# Pairing Strands and Packing a Helix: A Minibinder Against a Methyltransferase Domain

The target is a methyltransferase type 11 domain-containing protein from Burkholderiales, and the binder is a 67-residue minibinder. Every structure here is a computed model, and every effect on binding is a computational judgement drawn from how a structure prediction model rated the interface, not a laboratory measurement.

Target sequence: MAIDTLCADLADWAPPAASVDAVVLVFVHLRPALRTLVHQRLARALVPGGWLLIEAFHPEQLGRPSGGPKEADMLFTHELLRADFAGLLDEVVAWQGEVQLDEGPGHQGAGVVTRWLGRPPT

Starting design: MKFIKNAYGYESKDDKKTEKEKRKIFKNVLKRIKDIFGLKKPKEYEKFKRILAFVPDEKGNIHILRV

Structure prediction before any mutation:
């Protein structure tokens, strides 16, 4: 199984439409305008029957020592995700809660995360 | 730092990872999908041949893993 990696500026990069089975975003925090653009580009990259999964910090993370952005507008709520993906993905799973983080330095200890799963409409 | 453009956008000269490092990152991504979101059909993700994952490094740069 071949695994490629690359480092790209998400402002300047998009996968082809309908080109992937699954998209997974792990703690990807972006400024609001760029976030919406990237989210919509990635939603359009899914084939029918695909899914998009997000895990990222919730606003209740602010001020916690376990890390994450210091600015609230870079954090994730289910309402924000529903707005970004309106007309592109149906919400399948929406969960938020406190989890134990073990993601290396700066991401250890209790943290508050948003978890979301969406799929193209049937 | 100067970027070299390719068909996927910009990339840095320090972007190359070993095969072992790439497999470890991807295995952790799959485990997180399976365990954290409670997918009751663990074989369903095995049908996905083209996965695109976005993972930050320690500096906050976003790495794109493509299977």
């Amino acid at each position: 199984m071949a695994i490629d990696t690359l480092c790209a500026d998400l402002a300047d990069w998009a996968p082809p439409a309908a080109s992937v089975d699954a998209v997974v975003l792990v703690f990807v925090h972006l400024r609001p305008a760029l976030r919406t653009l990237v989210h919509q580009r990635l939603a359009r990259a899914l084939v029918p029957g695909g899914w998009l999964l997000i895990e990222a910090f919730h606003p209740e993370q602010l001020g916690r020592p376990s890390g994450g952005p210091k600015e609230a507008d870079m954090l994730f709520t289910h309402e924000l995700l529903r707005a970004d993906f309106a007309g592109l993905l149906d919400e399948v799973v929406a969960w938020q809660g406190e989890v134990q983080l073990d993601e290396g330095p700066g991401h250890q200890g209790a943290g508050v995360v948003t978890r979301w799963l969406g799929r193209p409409p049937t | 730092m100067k970027f070299i453009k390719n068909a996927y956008g910009y990339e840095s000269k320090d972007d190359k990872k070993t095969e072992k490092e790439k497999r470890k990152i991807f295995k952790n991504v799959l485990k997180r999908i399976k365990d954290i979101f409670g997918l009751k059909k663990p074989k369903e993700y095995e049908k996905f041949k083209r996965i695109l994952a976005f993972v930050p490094d320690e500096k906050g740069n976003i790495h794109i893993l493509r299977v």

The starting binder places two strands and a long helix against the target. Its first strand, around Arg50 to Pro56, pairs with the target strand running from Ala22 to Val26. Its second, around Ile62 to Val67, pairs with the target's Asp4 and Leu6. The helix lays Val29, Ile33 and Phe37 over the target's Val24, Trp51 and Leu53, while binder Arg32 forms salt bridges with target Glu55 and Glu103. In each round, substitutions are made together on the best design so far, called the baseline.

## Round 1: glutamate 11 to lysine, serine 12 to alanine, phenylalanine 54 to leucine

In the binder's N-terminal loop, Glu11 has no steady contact and Ser12 only grazes target Cys7. Phe54, on the first strand, rests against the target's Leu10, Trp13, Leu25 and Leu42. Binding of this binder to the target, given the three substitutions, is predicted to stay level, so the baseline stands. Leu54 keeps the strand pairing but, of those four neighbors, holds only Leu25. Its side chain is smaller yet still greasy, which may be why the loss costs little.

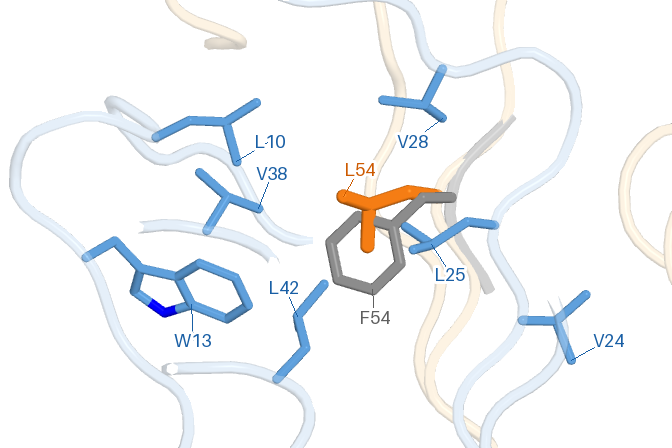
Phenylalanine 54 to leucine (old gray, new orange) beside target residues Leu10, Trp13, Leu25 and Leu42 (blue). In every panel, a dashed line is a polar contact in that particular model; only those that persist from model to model count as bonds in the text.

## Round 2: tyrosine 8 to glutamate, glycine 9 to asparagine, phenylalanine 54 to leucine, arginine 66 to isoleucine

Binder residues Tyr8 and Gly9 touch nothing steadily. Phe54 sits in the pocket just described, and Arg66, on the second strand, pairs with target Asp4 through both its backbone and a salt bridge. In the event of these substitutions, affinity for the target will probably stay put, and the baseline is retained. Ile66 keeps the backbone pairing but, being uncharged, loses the salt bridge. Leu54 still meets Leu10, Leu25 and Leu42, and binder Leu52 gains Val20 and Val23, which may offset the loss.

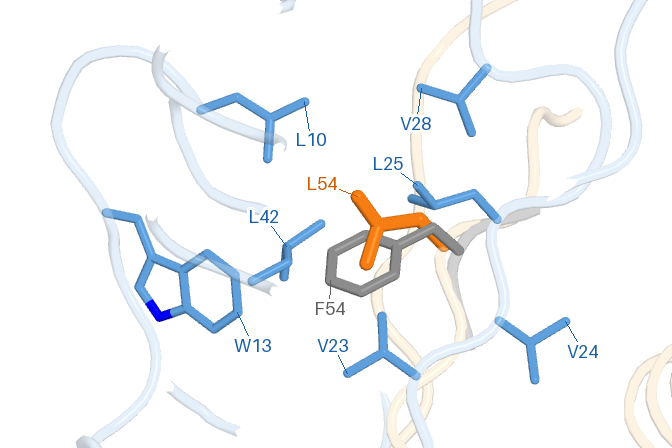
Phenylalanine 54 to leucine, with target residues Leu10, Trp13, Leu25 and Leu42.

## Round 3: arginine 23 to phenylalanine, proline 56 to leucine, arginine 66 to alanine

On the helix, Arg23 hydrogen-bonds to the backbone of target Met1. Pro56 lies against Val26 and Phe27, and Arg66 holds Asp4. Once these substitutions are in the sequence, affinity is expected to be lower, and the baseline stands. Phe23 now meets Ile3 instead, Leu56 gains a backbone pairing with Val26, and Ala66 keeps only its backbone pairing. Two polar side-chain contacts are gone, a plausible cost, although losing the Arg66 salt bridge did no net harm in round 2.

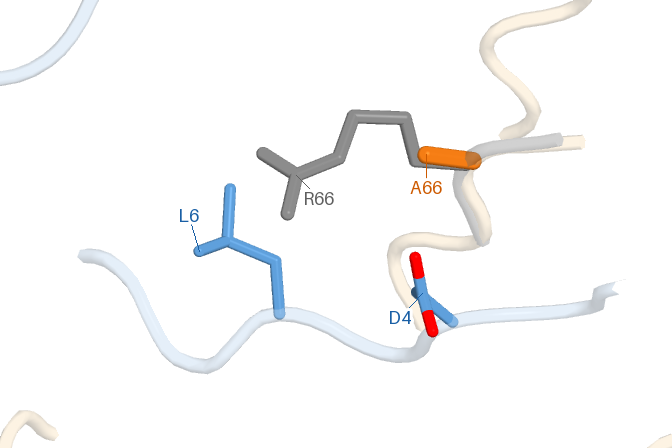
Arginine 66 to alanine, with target residues Asp4 and Leu6.

## Round 4: isoleucine 4 to phenylalanine, tyrosine 8 to aspartate, aspartate 35 to arginine

None of these binder residues, two in the N-terminal loop and one on the helix, has a steady contact. With all three substitutions, the binder likely ranks above the running best as a binder, and the variant becomes the new baseline. Phe4 settles on the target's Gly68 and Pro69, Asp8 forms a salt bridge with target Arg31, and the unchanged Phe3 reaches His107. Arg35 finds no partner. The new contacts suggest that the loop helps, but the round cannot divide the credit.

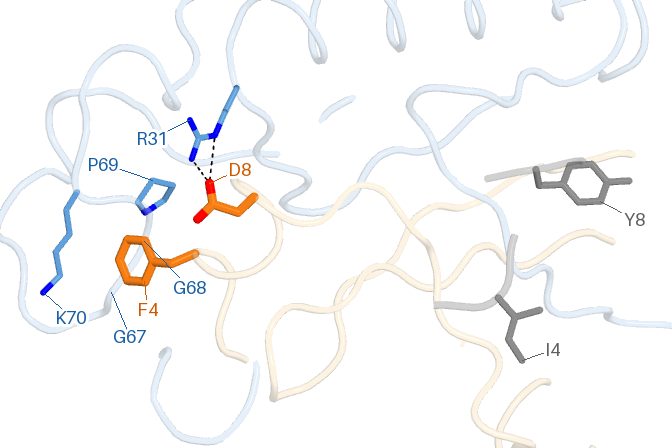
Isoleucine 4 to phenylalanine and tyrosine 8 to aspartate, with the old binder laid onto the new pose, near target residues Arg31, Gly68 and Pro69.

## Round 5: glutamate 11 to aspartate, arginine 32 to histidine, leucine 52 to glutamine, isoleucine 64 to leucine

Glu11 grazes target Asp9. Arg32 bridges to Glu55 and Glu103, Leu52 lies on Trp13 and Pro15, and Ile64 covers Leu6 and Trp13. Here the four substitutions are examined, and computed binding to the target is diminished by them; the baseline stands. His32 swaps the salt bridges for hydrogen bonds, while Gln52 and Leu64 keep their old neighbors. A weaker positive charge at 32 and a polar group at 52 may both contribute.

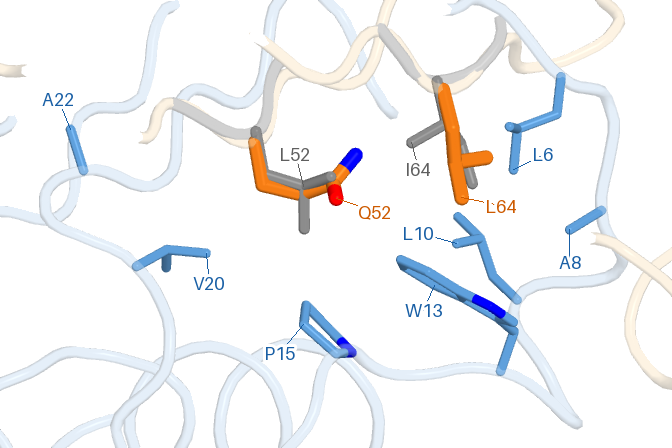
Leucine 52 to glutamine and isoleucine 64 to leucine, with target residues Leu6, Ala8, Trp13 and Pro15.

## Round 6: alanine 7 to leucine, isoleucine 51 to leucine, isoleucine 62 to histidine

Ala7 skims target Leu30 and Arg31, Ile51 sits on Ala22, and Ile62, on the second strand, sits on Val28. The triple variant's engagement with the target likely remains steady, and the baseline is unchanged. His62 leaves Val28 but hydrogen-bonds to the backbone of Val26 and Phe27, so a polar contact seems to replace a greasy one. Leu51 keeps Ala22.

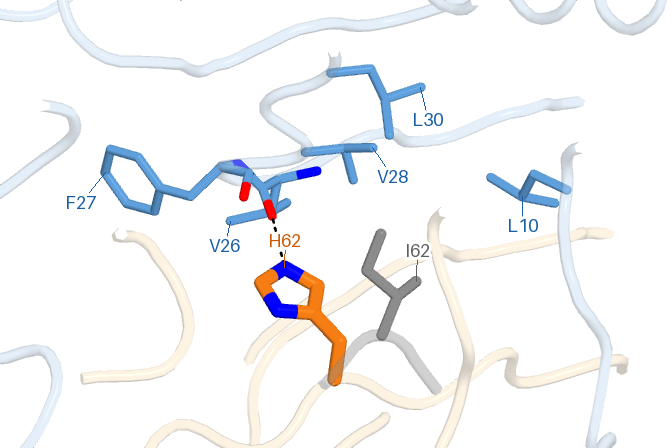
Isoleucine 62 to histidine, with target residues Val26, Phe27 and Val28.

## Round 7: serine 12 to arginine, isoleucine 36 to aspartate, isoleucine 64 to tyrosine

In this baseline Ser12 hydrogen-bonds to the backbone of target Leu6 and Ala8. Ile36, on the helix, only skims Arg115, and Ile64 covers Leu6 and Trp13. Binding of this binder to the target, given these substitutions, is predicted to drop sharply, and the baseline stands. Arg12 finds no steady contact. Asp36 gains a salt bridge with Arg115 but lies close to Glu55, whose like charge may repel it. Tyr64 trades Trp13 for Leu10.

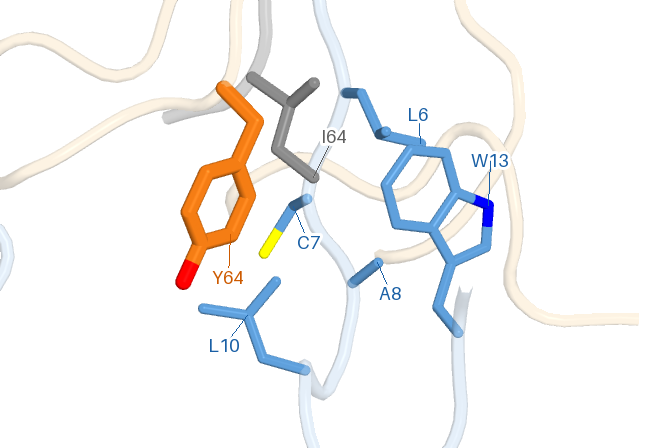
Isoleucine 64 to tyrosine, with target residues Leu6, Leu10 and Trp13.

## Round 8: arginine 32 to proline, leucine 39 to arginine, leucine 52 to glutamine

Arg32 again holds Glu55 and Glu103, Leu39 is free of the target, and Leu52 lies on Trp13 and Pro15. In the event of these substitutions, affinity for the target will probably decrease, and the baseline is kept. Pro32 has no charge to offer the two glutamates, and proline generally disrupts helices. The whole pose shifts, and Asp8 loses Arg31. Gln52 nonetheless keeps its contacts.

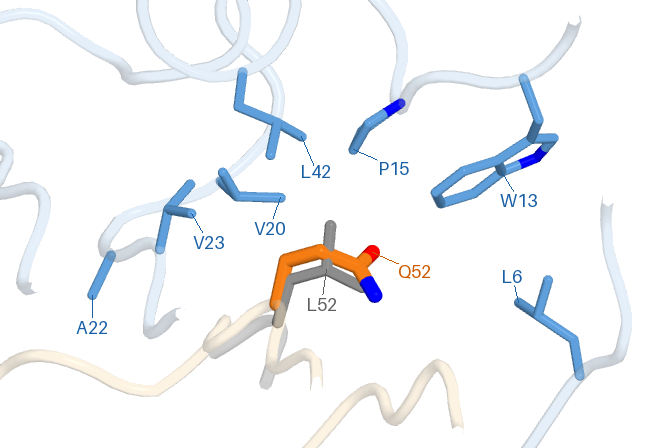
Leucine 52 to glutamine, with target residues Trp13, Pro15, Ala22 and Val23.

## Round 9: arginine 50 to valine, isoleucine 62 to lysine, arginine 66 to proline

Arg50 anchors the first strand: its backbone pairs with target Asp21 and Ala22, while its side chain bridges to Asp21 and hydrogen-bonds to the backbone of Ser19. Ile62 meets Val28, and Arg66 holds Asp4. Once these substitutions are in place, affinity is expected to be far lower, so the baseline stands. The model no longer places the binder reliably, leaving no new contacts to read. Proline is a poor fit for a paired strand, and valine cannot replace arginine's charge; either may matter.

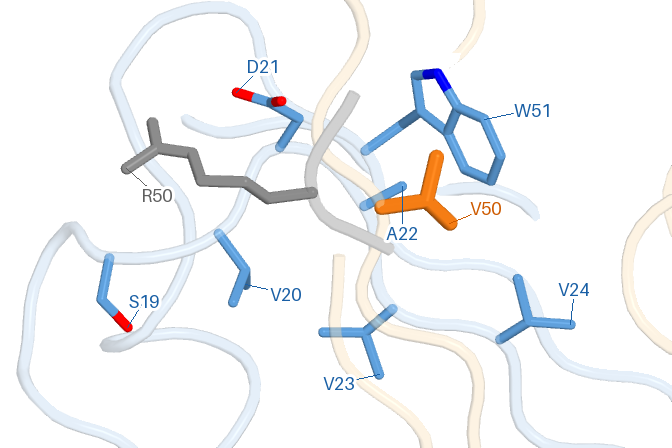
Arginine 50 to valine, laid onto the earlier design's pose, with target residues Ser19, Asp21 and Ala22.

## Round 10: glutamate 11 to lysine, isoleucine 36 to glutamine, valine 67 to methionine

Glu11 grazes target Asp9, Ile36 skims Arg115, and Val67 rests on Met1. With these substitutions, the binder likely ranks alongside the running best as a binder, and the baseline remains. Lys11 moves onto Cys7, Gln36 hydrogen-bonds to Glu55, and Met67 keeps Met1. Phe3 loses His107, so gains and losses may cancel.

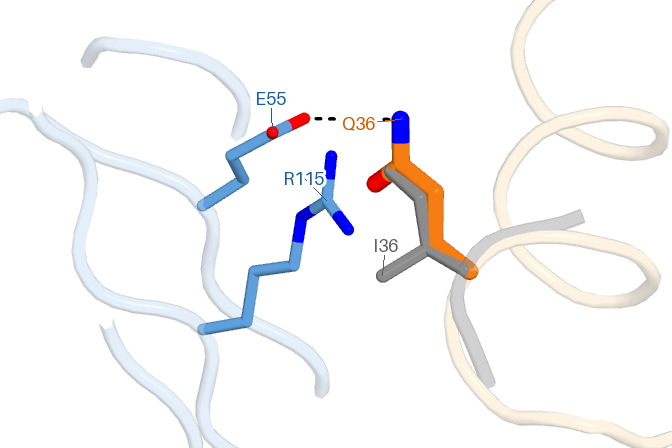
Isoleucine 36 to glutamine, with target residues Glu55 and Arg115.

## Round 11: glutamate 19 to proline, phenylalanine 26 to leucine, isoleucine 36 to valine, isoleucine 64 to threonine

On the helix, Glu19 and Phe26 both lie near target Ile3, and Ile36 skims Arg115. Ile64 covers Leu6 and Trp13. Here the four substitutions are examined, and predicted binding to the target is weakened by them; the baseline stands. Val36 gains Leu53, Val93 and Leu117, and Leu26 adds Met1. Thr64, smaller and more polar, keeps only its backbone pairing with Leu6, a likely part of the cost.

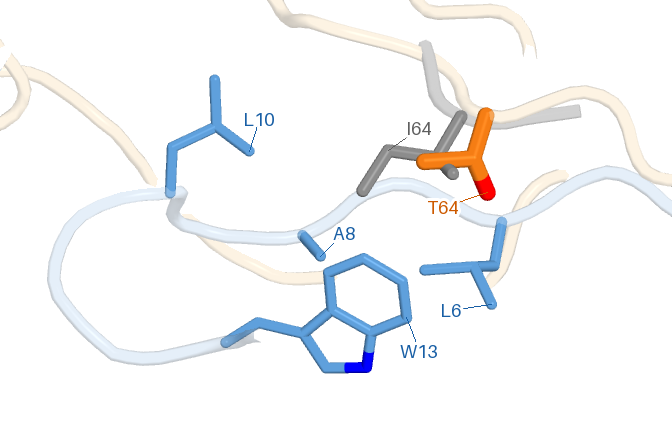
Isoleucine 64 to threonine, with target residues Leu6 and Trp13.

## Round 12: phenylalanine 3 to tyrosine, serine 12 to alanine, isoleucine 36 to phenylalanine, phenylalanine 54 to leucine

Phe3 touches target Phe27, Phe57 and His107. Ser12 hydrogen-bonds to the backbone of Leu6 and Ala8, Ile36 skims Arg115, and Phe54 fills its pocket. This variant's engagement with the target likely remains steady, and the baseline is unchanged. Tyr3 touches nothing steadily, and Ala12 cannot make the side-chain hydrogen bonds. Phe36, large and aromatic, reaches Leu53, Val93 and Trp116, perhaps compensating. Leu54 keeps Leu10, Leu25 and Leu42.

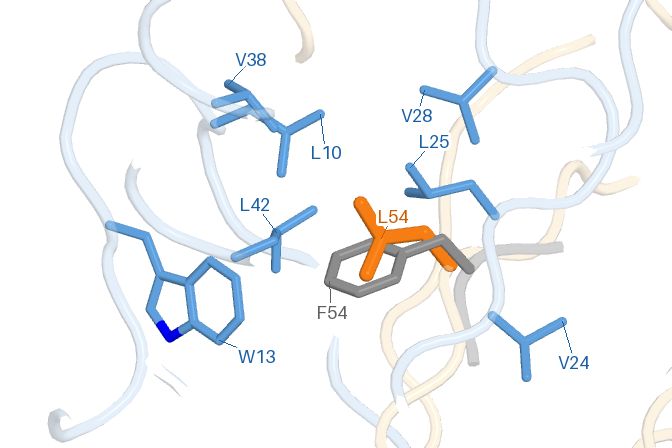
Phenylalanine 54 to leucine, with target residues Leu10, Trp13, Leu25 and Leu42.

## Round 13: isoleucine 36 to lysine, arginine 50 to glutamine, phenylalanine 54 to tryptophan

Ile36 skims target Arg115, Arg50 bridges to Asp21, and Phe54 fills its pocket. Binding of this binder to the target, given these substitutions, is predicted to fall, and the baseline stands. Lys36 bridges to Glu55 and Glu103 but sits near the like-charged Arg115. Trp54 adds Val28 and Val38. Gln50 keeps the strand pairing yet, being uncharged, loses the salt bridge, a plausible cost that the new contacts do not repay.

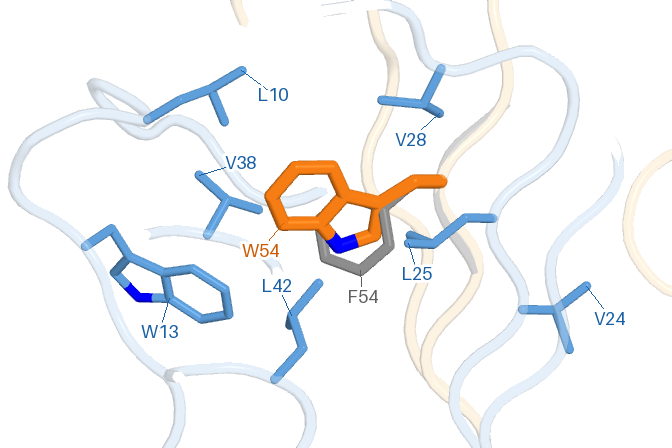
Phenylalanine 54 to tryptophan, with target residues Leu10, Trp13, Val28 and Val38.

## Round 14: alanine 7 to serine, glutamate 11 to lysine, glutamate 46 to leucine

Ala7 skims target Leu30 and Arg31, Glu11 grazes Asp9, and Glu46, on the short second helix, touches nothing. In the event of these substitutions, affinity for the target will probably increase, and the variant becomes the baseline. The contacts do not explain why: Ser7 and Leu46 have none, Lys11 merely brushes Ala8, and Phe3, Phe4 and Asp8 lose their earlier partners.

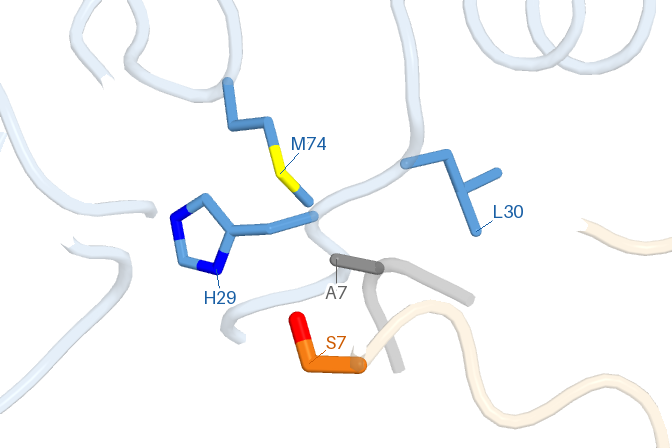
Alanine 7 to serine, with target residues His29, Leu30 and Met74.

## Round 15: phenylalanine 3 to tyrosine, serine 12 to alanine, phenylalanine 54 to leucine

Phe3 now leans on target Leu34, Ser12 hydrogen-bonds to the backbone of Leu6, and Phe54 fills its pocket. Once these substitutions are in the sequence, affinity is expected to be higher, and the variant becomes the baseline. Tyr3 lets go of Leu34, and Leu54 keeps all its main neighbors but Trp13. Nearby, binder Lys13 and Asp15 form new backbone pairings with Cys7 and Thr5. These may help, though no single substitution can be credited.

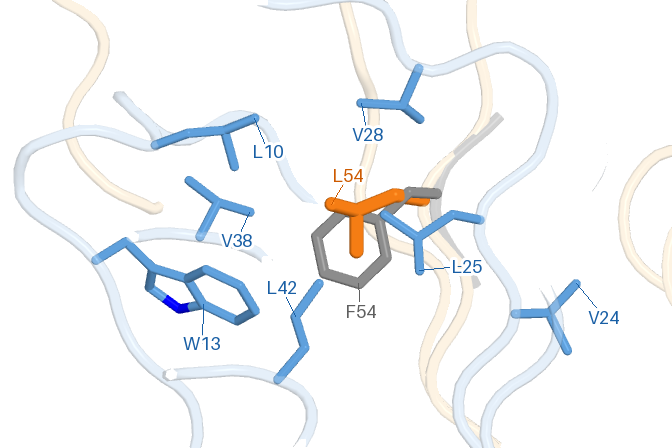
Phenylalanine 54 to leucine, with target residues Leu10, Trp13, Leu25 and Leu42.

## Round 16: glycine 9 to asparagine, lysine 17 to leucine, proline 42 to asparagine, proline 56 to threonine

Gly9 grazes target Asp9, Lys17 rests on Thr5, Pro42 touches nothing, and Pro56 sits on Val26. With these substitutions, the binder likely ranks above the running best as a binder, and the variant is carried forward. Thr56 pairs with Val26 through its backbone, and its side chain hydrogen-bonds to the backbone of Phe27. That suits an exposed strand edge and may contribute, even as Lys13 and Asp15 lose their new pairings.

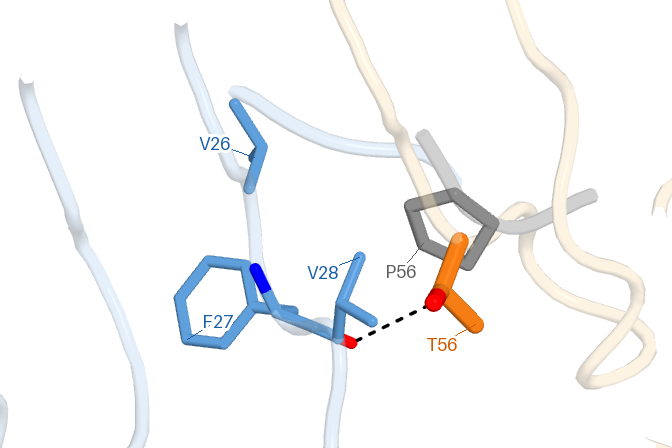
Proline 56 to threonine, with target residues Val26 and Phe27.

## The final design

The round 16 variant is the overall best, and it is predicted to bind far better than the starting design.

Final design: MKYFKNSDNYKAKDDKLTEKEKRKIFKNVLKRIKRIFGLKKNKEYLKFKRILALVTDEKGNIHILRV

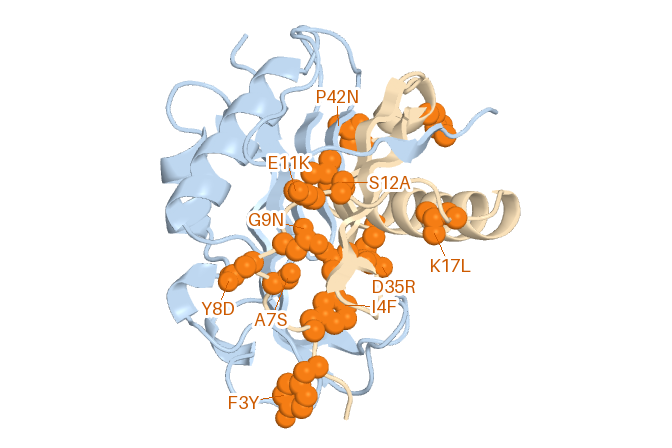
The whole final complex, with the target pale blue, the binder pale orange, and side chains that differ from the start as orange spheres.

## What this target wants from a binder

The predictions favor a binder that pairs with both exposed target strands and lays a greasy helix face beside them. Because substitutions came in groups, these lessons remain tentative.

On the first strand, position 50 favors arginine, whose charge meets target Asp21; valine and glutamine appear only in weaker variants. Position 52 favors leucine over glutamine, even though the contacts look alike. Position 54 accepts leucine in every combination tried, whereas tryptophan appears only in a losing one. Threonine at 56 belongs to a winning group, leucine to a losing one.

On the second strand, isoleucine at 64 outlasts leucine, tyrosine and threonine. Position 66 tolerates isoleucine without its salt bridge, so backbone pairing with Asp4 may matter more than charge there.

On the helix, position 32 favors arginine facing Glu55. Position 36 favors isoleucine: glutamine and phenylalanine hold level, while aspartate, lysine and valine fall in weaker groups. In the loop, position 12 accepts alanine, but arginine appears in a sharply weaker variant.

What to avoid, on these predictions, is proline within the helix or the paired second strand, and the loss of charge opposite the target's acidic residues at 21 and 55.